# Sequence changes in a nanobody directed at flagellar operon protein TIGR03826

The target was flagellar operon protein TIGR03826 from Dethiosulfovibrio.

Target sequence: MSGGSGIKACALCGRAFFGTSEDMACGDCEGRYRRLRDQVREYLWHQPGQVASIDQISADLGVPMKIMRELMKDPRFKGKEID

Starting nanobody (VHH), numbered sequentially rather than by an antibody scheme: DVQLVESGGGLVQAGGSLRVSCAASGRTLSNYIMGWFRQAPGKEREFVAAIRWSSGTTYYADSVKGRFTISRDSAKNTVYLQMNSLKPEDTAVYYCAAVGLVLPPPVTDPNDYFYWGQGTQVTVSS

Co-folded model of the target and the binder:
Amino acid sequence: MSGGSGIKACALCGRAFFGTSEDMACGDCEGRYRRLRDQVREYLWHQPGQVASIDQISADLGVPMKIMRELMKDPRFKGKEID
Amino acid sequence: DVQLVESGGGLVQAGGSLRVSCAASGRTLSNYIMGWFRQAPGKEREFVAAIRWSSGTTYYADSVKGRFTISRDSAKNTVYLQMNSLKPEDTAVYYCAAVGLVLPPPVTDPNDYFYWGQGTQVTVSS
Repeated sequence: MSGGSGIKACALCGRAFFGTSEDMACGDCEGRYRRLRDQVREYLWHQPGQVASIDQISADLGVPMKIMRELMKDPRFKGKEID
Repeated sequence: DVQLVESGGGLVQAGGSLRVSCAASGRTLSNYIMGWFRQAPGKEREFVAAIRWSSGTTYYADSVKGRFTISRDSAKNTVYLQMNSLKPEDTAVYYCAAVGLVLPPPVTDPNDYFYWGQGTQVTVSS
């Protein structure tokens, strides 16, 4: 009951915010985060075997490696699609 | 990753001209949009100009149209902002920014850019 929310660091801007275990980004960044997540999944869909390295995604989408590493913490990216 | 380094800022009298440069390194920019933003003290960062690297297509804020020109030199991985007919209200720190083409078409929102330089000060005196 009390373990659903807490202080977290935003995956995009790094600032502290109150969120659930499912929240990766603060309210100001939520829309950008969702679009980025969808763009990474769309990118992977068009790759041979639907896999790519984090470096490749970072280079082709123009996203800093720091942000890509935060995306890797999102359970929605666990599995064989990234690496 | 991409590193961006601005240069060319300085003090100039109203009506004068100045060119600022942004050298990019670390990656090929062919699928990127490069932008210039500026921030005066106590104000939010505002869009100035942008260029699509591949096509050379340019975008300008209304406040600078006809006075500022953005351009790029592919051999040097460098973006330029030529500022003519400068006014005191153009005084600001000018920031170079970059984003990949997969992100949304509005090039004017600083929140859509992931790479930023440290900025270069432009001061326009009367």

All structures and binding outcomes described here were computed, and none was measured.

## Step 1. F114M

The CDR3 change F114M lowered predicted affinity, and the starting design remained the parent. A flexible thioether replaced an aromatic ring, but neither nanobody could be placed reliably on the target, so contacts offered no explanation.

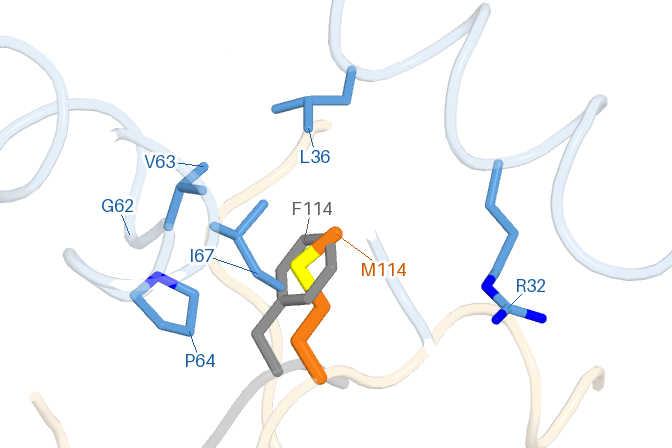
F114M, with the old side chain in gray, the new one in orange, and target residues including R32, L36, V63 and I67 in blue. Each close-up shows one of several predicted models, with close polar atoms joined by dashes; the text goes by what most predictions agree on, which may be fewer bonds.

## Step 2. G100F and Y115L

With G100F and Y115L in CDR3, the nanobody was predicted to bind more weakly. The pair added a ring at one position and removed one at another. The binding mode was uncertain before and after, leaving the cause unresolved, and both changes were dropped.

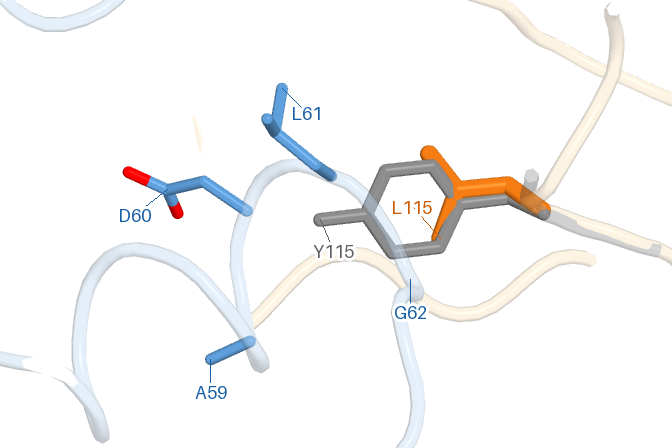
Y115L near target A59, D60, L61 and G62, with the parent superimposed on the variant's pose.

## Step 3. L103Y

Predicted binding was stronger after L103Y in CDR3, and this variant became the parent. A credible binding mode emerged, in which binder Y103 lay against target E42 and Y43 and formed a backbone hydrogen bond to Q39. A ring with a polar tip probably suited this partly polar helical surface better than leucine did.

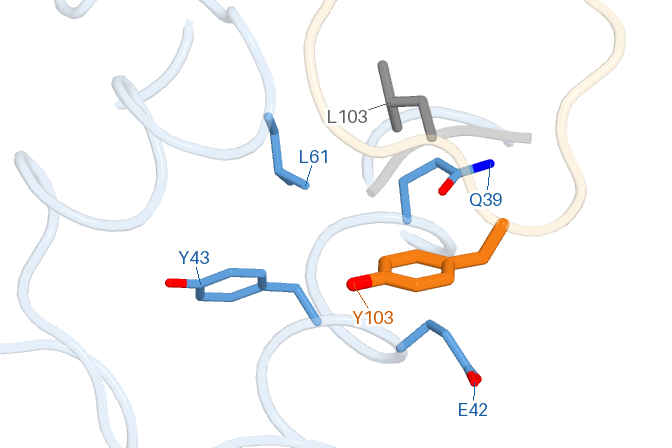
L103Y beside target Q39, E42, Y43 and L61, with the earlier binder overlaid on the new pose.

## Step 4. V102L and P104G

The CDR3 pair V102L and P104G was computed to be favorable, and both were kept. Leucine, like valine before it, only grazed target R35 and Q39. Binder P104 had formed a backbone hydrogen bond to R35, whereas glycine made no lasting contact, and binder P106 also lost its hold on R35. These contacts did not explain the gain, although glycine may have let the loop relax.

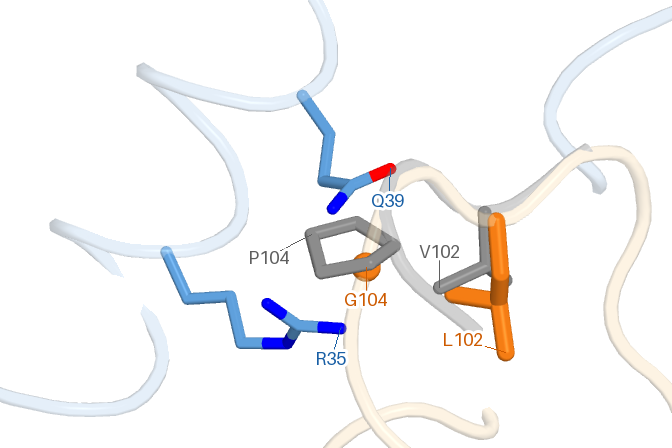
V102L and P104G with target R35 and Q39.

## Step 5. G100N and Y115M

Introducing G100N and Y115M into CDR3 made predicted affinity much lower, and the parent was retained. Binder G100 had shared a main-chain hydrogen bond with target L61, while Y115 had covered the target loop at G62, V63 and P64. The variant had no dependable placement. Crowding at position 100 or loss of the ring at 115 could have been responsible.

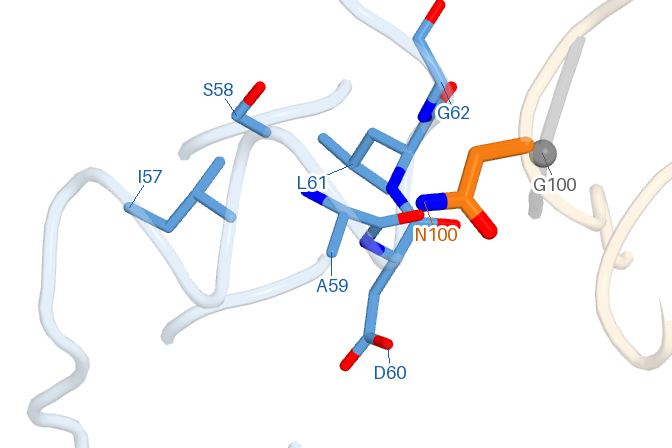
G100N near target residues I57 to G62, with the variant superimposed on the parent's pose.

## Step 6. L102V

The CDR3 reversion L102V weakened predicted binding and was discarded. Leucine had lightly touched target R35 and Q39, while valine brushed only Q39. This suggested that leucine had contributed to the gain in step 4, perhaps because the loop accommodated a β-branched residue less easily.

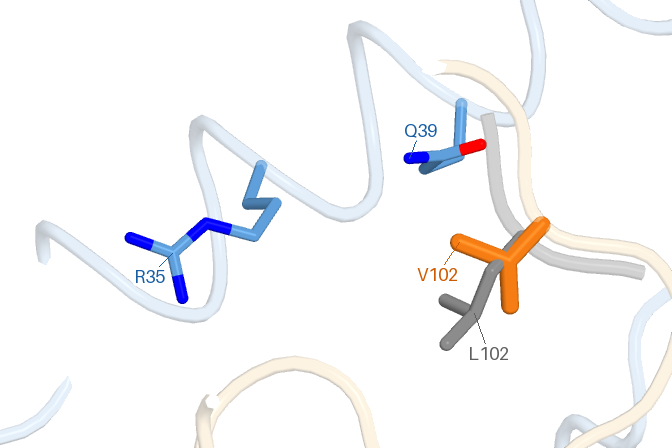
L102V alongside target R35 and Q39.

## Step 7. Y103R

Y103R in CDR3 was computed to be unfavorable and was not adopted. Tyrosine had rested against target Q39, E42, Y43 and H46, with a backbone hydrogen bond to Q39. Arginine engaged only E42, forming a salt bridge, and binder D112 lost its packing against target R35. The new charge pair apparently could not replace the ring's broad contact.

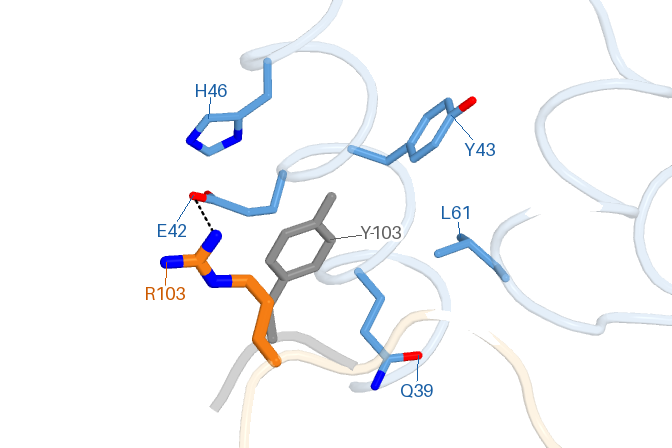
Y103R with target Q39, E42, Y43 and H46.

## Step 8. Y103L

The CDR3 reversion Y103L was predicted to bind far more weakly, so tyrosine stayed. In place of the ring's contacts along the helix, leucine merely skimmed target Q39. Binder L101 and D112 lost their packing against target Y43 and R35, respectively, and binder Y113 lost its backbone hydrogen bond to target R32. Tyrosine thus appeared to position much of CDR3.

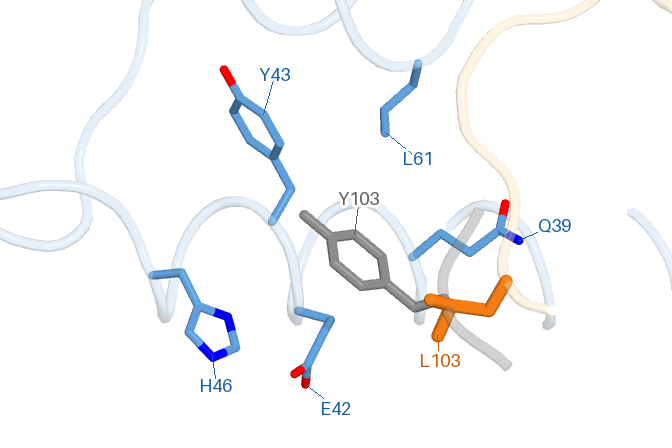
Y103L beside target Q39, E42, Y43 and H46.

## Step 9. A98H and L101N

Predicted affinity was far lower with A98H and L101N in CDR3, and neither was kept. Histidine met target G62 more fully than alanine had. However, binder L101 had contacted target Y43 and shared a main-chain hydrogen bond with D60, whereas asparagine scarcely reached Q39.

Binder L102 gained contacts with target Y43 and L61, but binder R27, Y32 and Y103 each lost an interaction, with target S58, G62 and Q39, respectively. This rearrangement could not be assigned to either change alone.

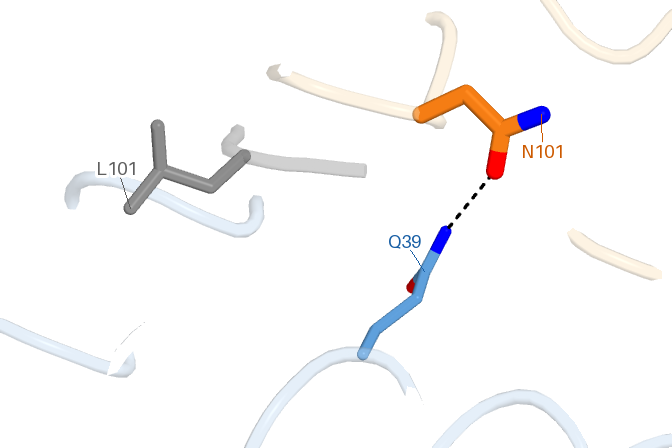
L101N near target Q39, with the parent overlaid on the variant's pose.

## Step 10. Y103L and P105V

Combining Y103L with P105V in CDR3 was computed to be strongly unfavorable, and the parent stood. Of the tyrosine's target contacts, leucine kept only E42. Proline had rested on target R35, while valine made only glancing contact with R35 and Q39. Binder D112 and Y113 lost the same interactions as in step 8, consistent with tyrosine supporting the loop.

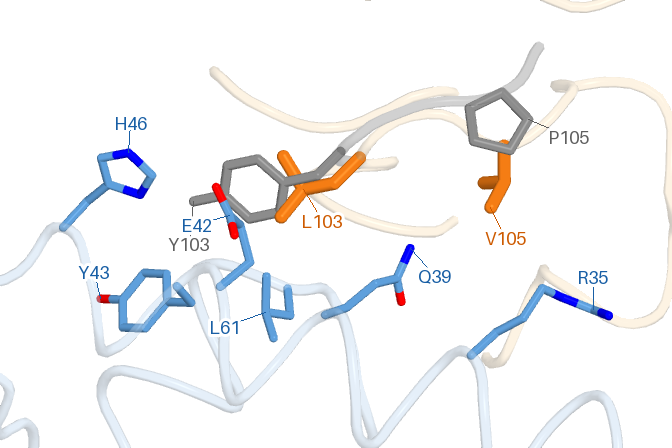
Y103L and P105V with target R35, Q39, E42, Y43 and H46.

## Step 11. F114I

F114I in CDR3 gave much weaker predicted binding and was rejected. Phenylalanine had occupied a largely hydrophobic patch formed by target R32, L36, V63, P64 and I67. With isoleucine, the binding mode became uncertain. Since methionine had also fared worse in step 1, the patch seemed to require the ring's size and shape as well as hydrophobicity.

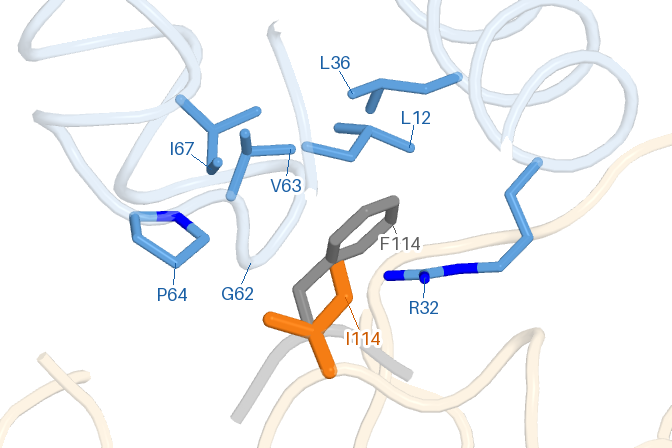
F114I among target R32, L36, V63, P64 and I67.

## Step 12. L101W and N111D

The variant carrying L101W and N111D in CDR3 had much lower predicted affinity and was set aside. Tryptophan preserved the main-chain bond to target D60 but not leucine's contact with Y43, and binder Y103 stopped packing against target Q39. Aspartate retained asparagine's packing and backbone bond with target R32. Excess bulk at position 101 was a plausible cause, though the added charge at 111 was not tested separately.

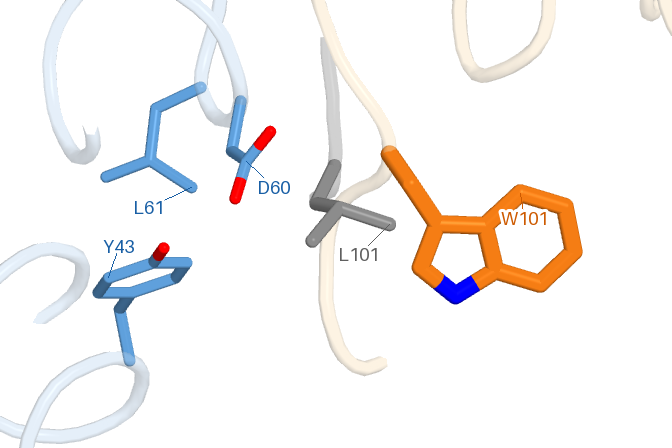
L101W with target Y43, D60 and L61.

## Step 13. L102T

Predicted binding was weaker with L102T in CDR3, so leucine remained. Threonine kept the faint contact with target Q39 and lost that with R35, just as valine had. Both replacements were short and β-branched, suggesting that shape mattered here more than polarity.

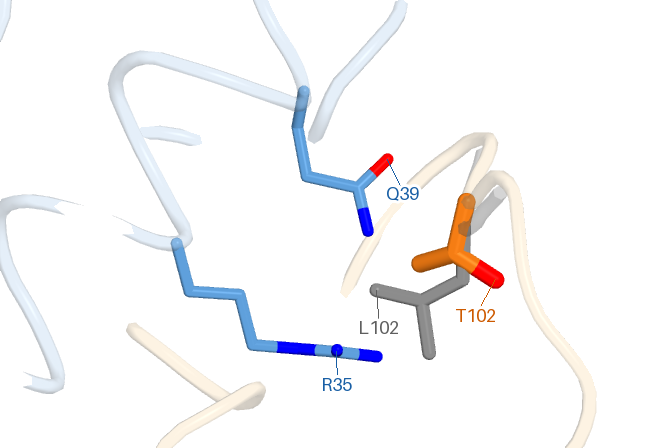
L102T next to target R35 and Q39.

## Step 14. Y32I and Y113Q

Together, Y32I in CDR1 and Y113Q in CDR3 sharply lowered predicted affinity, and both were dropped. Binder Y32 had hydrogen-bonded to the backbone of target A59 and leaned on G62, while binder Y113 had made a backbone bond to target R32. No reliable complex was obtained for the variant. Isoleucine lacked the hydroxyl for the A59 bond, but either change could have caused the decline.

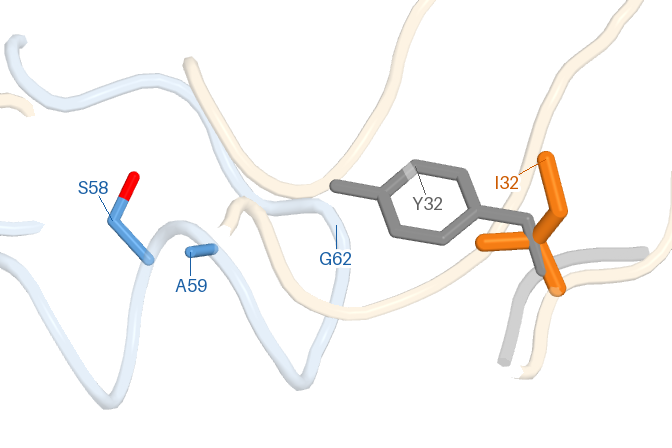
Y32I near target S58, A59 and G62, with the variant overlaid on the parent's pose.

## Step 15. P106H

With P106H in CDR3, the nanobody was predicted to bind more tightly and became the new parent. Proline had made no persistent contact, and histidine only brushed target R35.

Elsewhere, binder D1, L102 and Y103 gained contacts with target M65, D60 and L36, respectively. Binder L101 lost its packing against target Y43 and its main-chain bond to D60, and Y103 left target E42. The benefit probably came from the loop resettling rather than from the histidine's own contact.

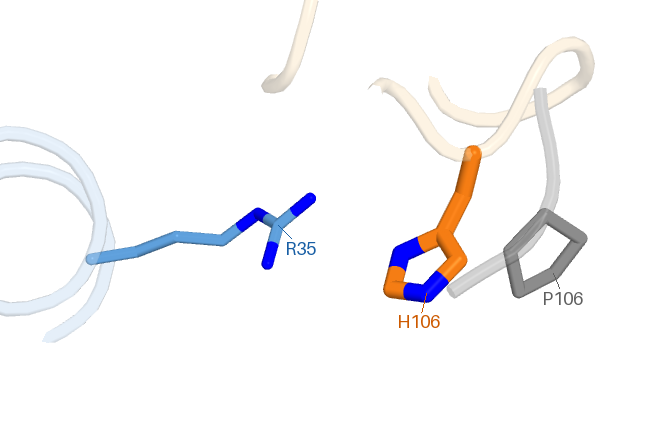
P106H beside target R35.

## Step 16. R27F and Y103V

R27F in CDR1 with Y103V in CDR3 was computed to be highly unfavorable, leaving the parent in place. Binder R27 had lain against target S58 and A59, hydrogen-bonding to both the side chain and backbone of S58. Binder Y103 had contacted target L36, Q39 and L61. The variant could not be positioned with confidence, possibly because phenylalanine lacked arginine's hydrogen-bond donors and valine lacked tyrosine's reach.

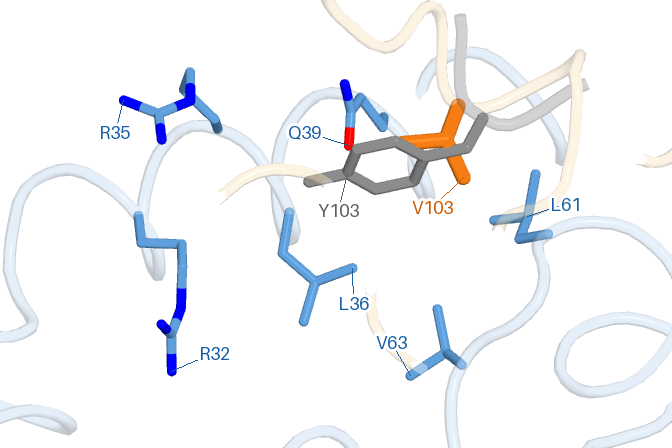
Y103V with target residues including L36, Q39 and L61.

## Step 17. R27S

The single CDR1 change R27S made predicted binding far weaker and was not retained. Serine kept none of arginine's contacts with target S58 and A59. Binder Y103 shifted from target L36 toward E42 and Y43, and binder F114 picked up L36. Binder L102 lost its contact with target D60, and G104 lost a backbone bond to target R35. The long arginine side chain appeared to anchor the wider interface.

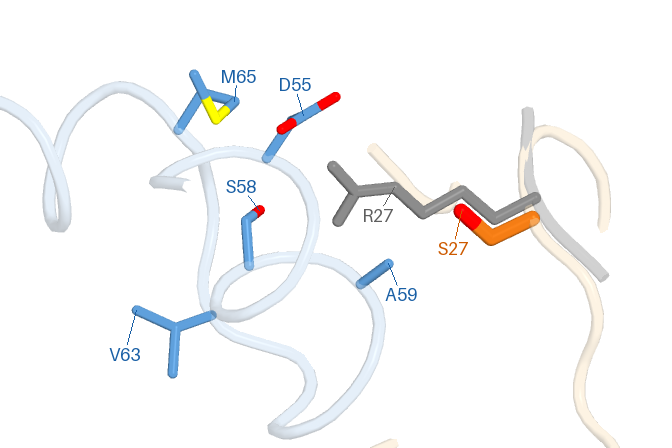
R27S near target D55, S58 and A59.

## Step 18. Y32F and Y103L

Predicted affinity fell steeply with Y32F in CDR1 and Y103L in CDR3, and the pair was discarded. Phenylalanine removed the hydroxyl that had bonded to the backbone of target A59, and leucine removed the ring that had met target L36, Q39 and L61. The resulting pose was unreliable. Y103L alone had been costly in an earlier parent, so the value of the Y32 hydroxyl remained unknown.

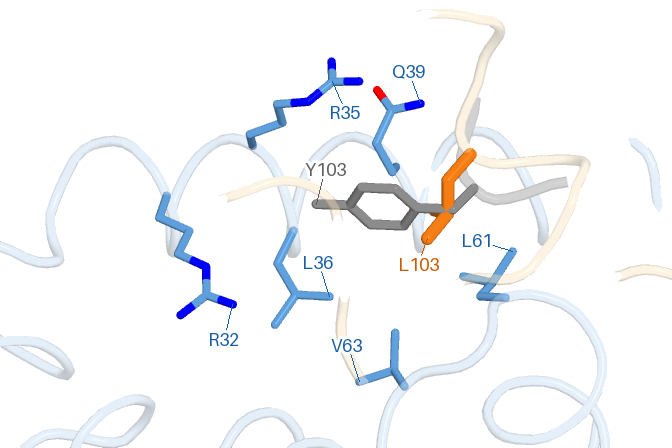
Y103L near target L36, Q39 and L61, with the variant superimposed on the parent's pose.

## Step 19. Y113F and Y115N

The CDR3 changes Y113F and Y115N weakened predicted binding, and the parent was kept. Phenylalanine preserved the backbone bond to target R32. Binder Y115 had spanned target G62, V63 and P64, whereas asparagine packed only against P64 and hydrogen-bonded to the G62 backbone.

Binder R27 lost its packing and backbone bond with target S58, and L102 lost its contact with target D60. Meanwhile, binder L101 regained its bond to D60, and Y103 again met target E42 and Y43. Reduced coverage of the target loop may have outweighed these gains, although the two changes were not separated.

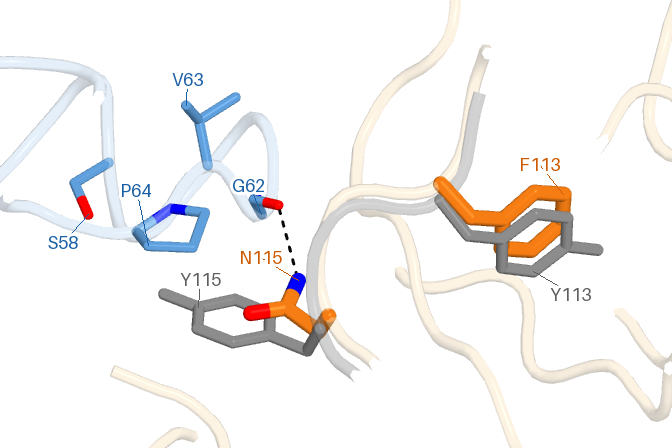
Y115N and Y113F with target S58, G62, V63 and P64.

## Final design

The best design came from step 15 and carried V102L, L103Y, P104G and P106H. It was predicted to bind much more tightly than the starting nanobody, and its interface was modelled with moderate confidence.

Final sequence: DVQLVESGGGLVQAGGSLRVSCAASGRTLSNYIMGWFRQAPGKEREFVAAIRWSSGTTYYADSVKGRFTISRDSAKNTVYLQMNSLKPEDTAVYYCAAVGLLYGPHVTDPNDYFYWGQGTQVTVSS

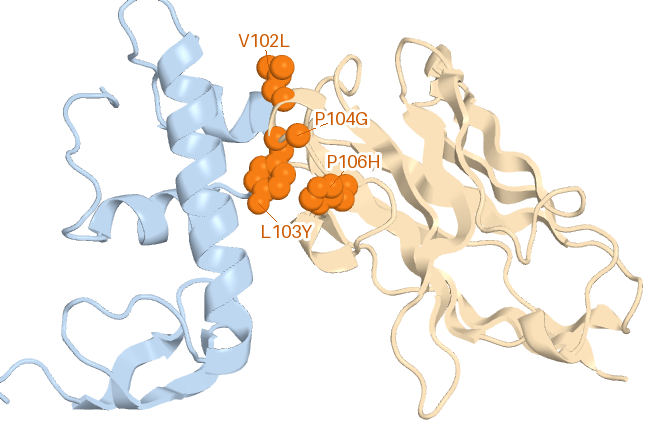
The final complex, with the target in pale blue, the binder in pale orange, and side chains that differ from the start as orange spheres.

## What the predictions favored

The predictions favored aromatic CDR3 side chains against the target's helices and its G62–P64 loop. The clearest cases were binder Y103, against target L36, Q39 and L61, and binder F114, against target R32, V63, P64 and I67. In CDR1, they favored the long hydrogen-bond donor R27 at target S58. Binder Y32, G100 and Y115 also lined the interface, although the case for keeping these two rings and the glycine rested on paired changes.

Within CDR3, leucine was preferred at 102, where it ended up against target Y43 and D60, and histidine was preferred to proline at 106. Backbone hydrogen bonds from binder G100, Y103, G104, N111 and Y113 held the loop to the target. They were joined by a salt bridge from binder D112 to target R35, and by contacts from framework D1 to target P64 and M65.

The predictions argued against aliphatic replacements for the rings at 103 and 114, arginine at 103 despite its salt bridge, short β-branched residues at 102, and shortening R27 to serine.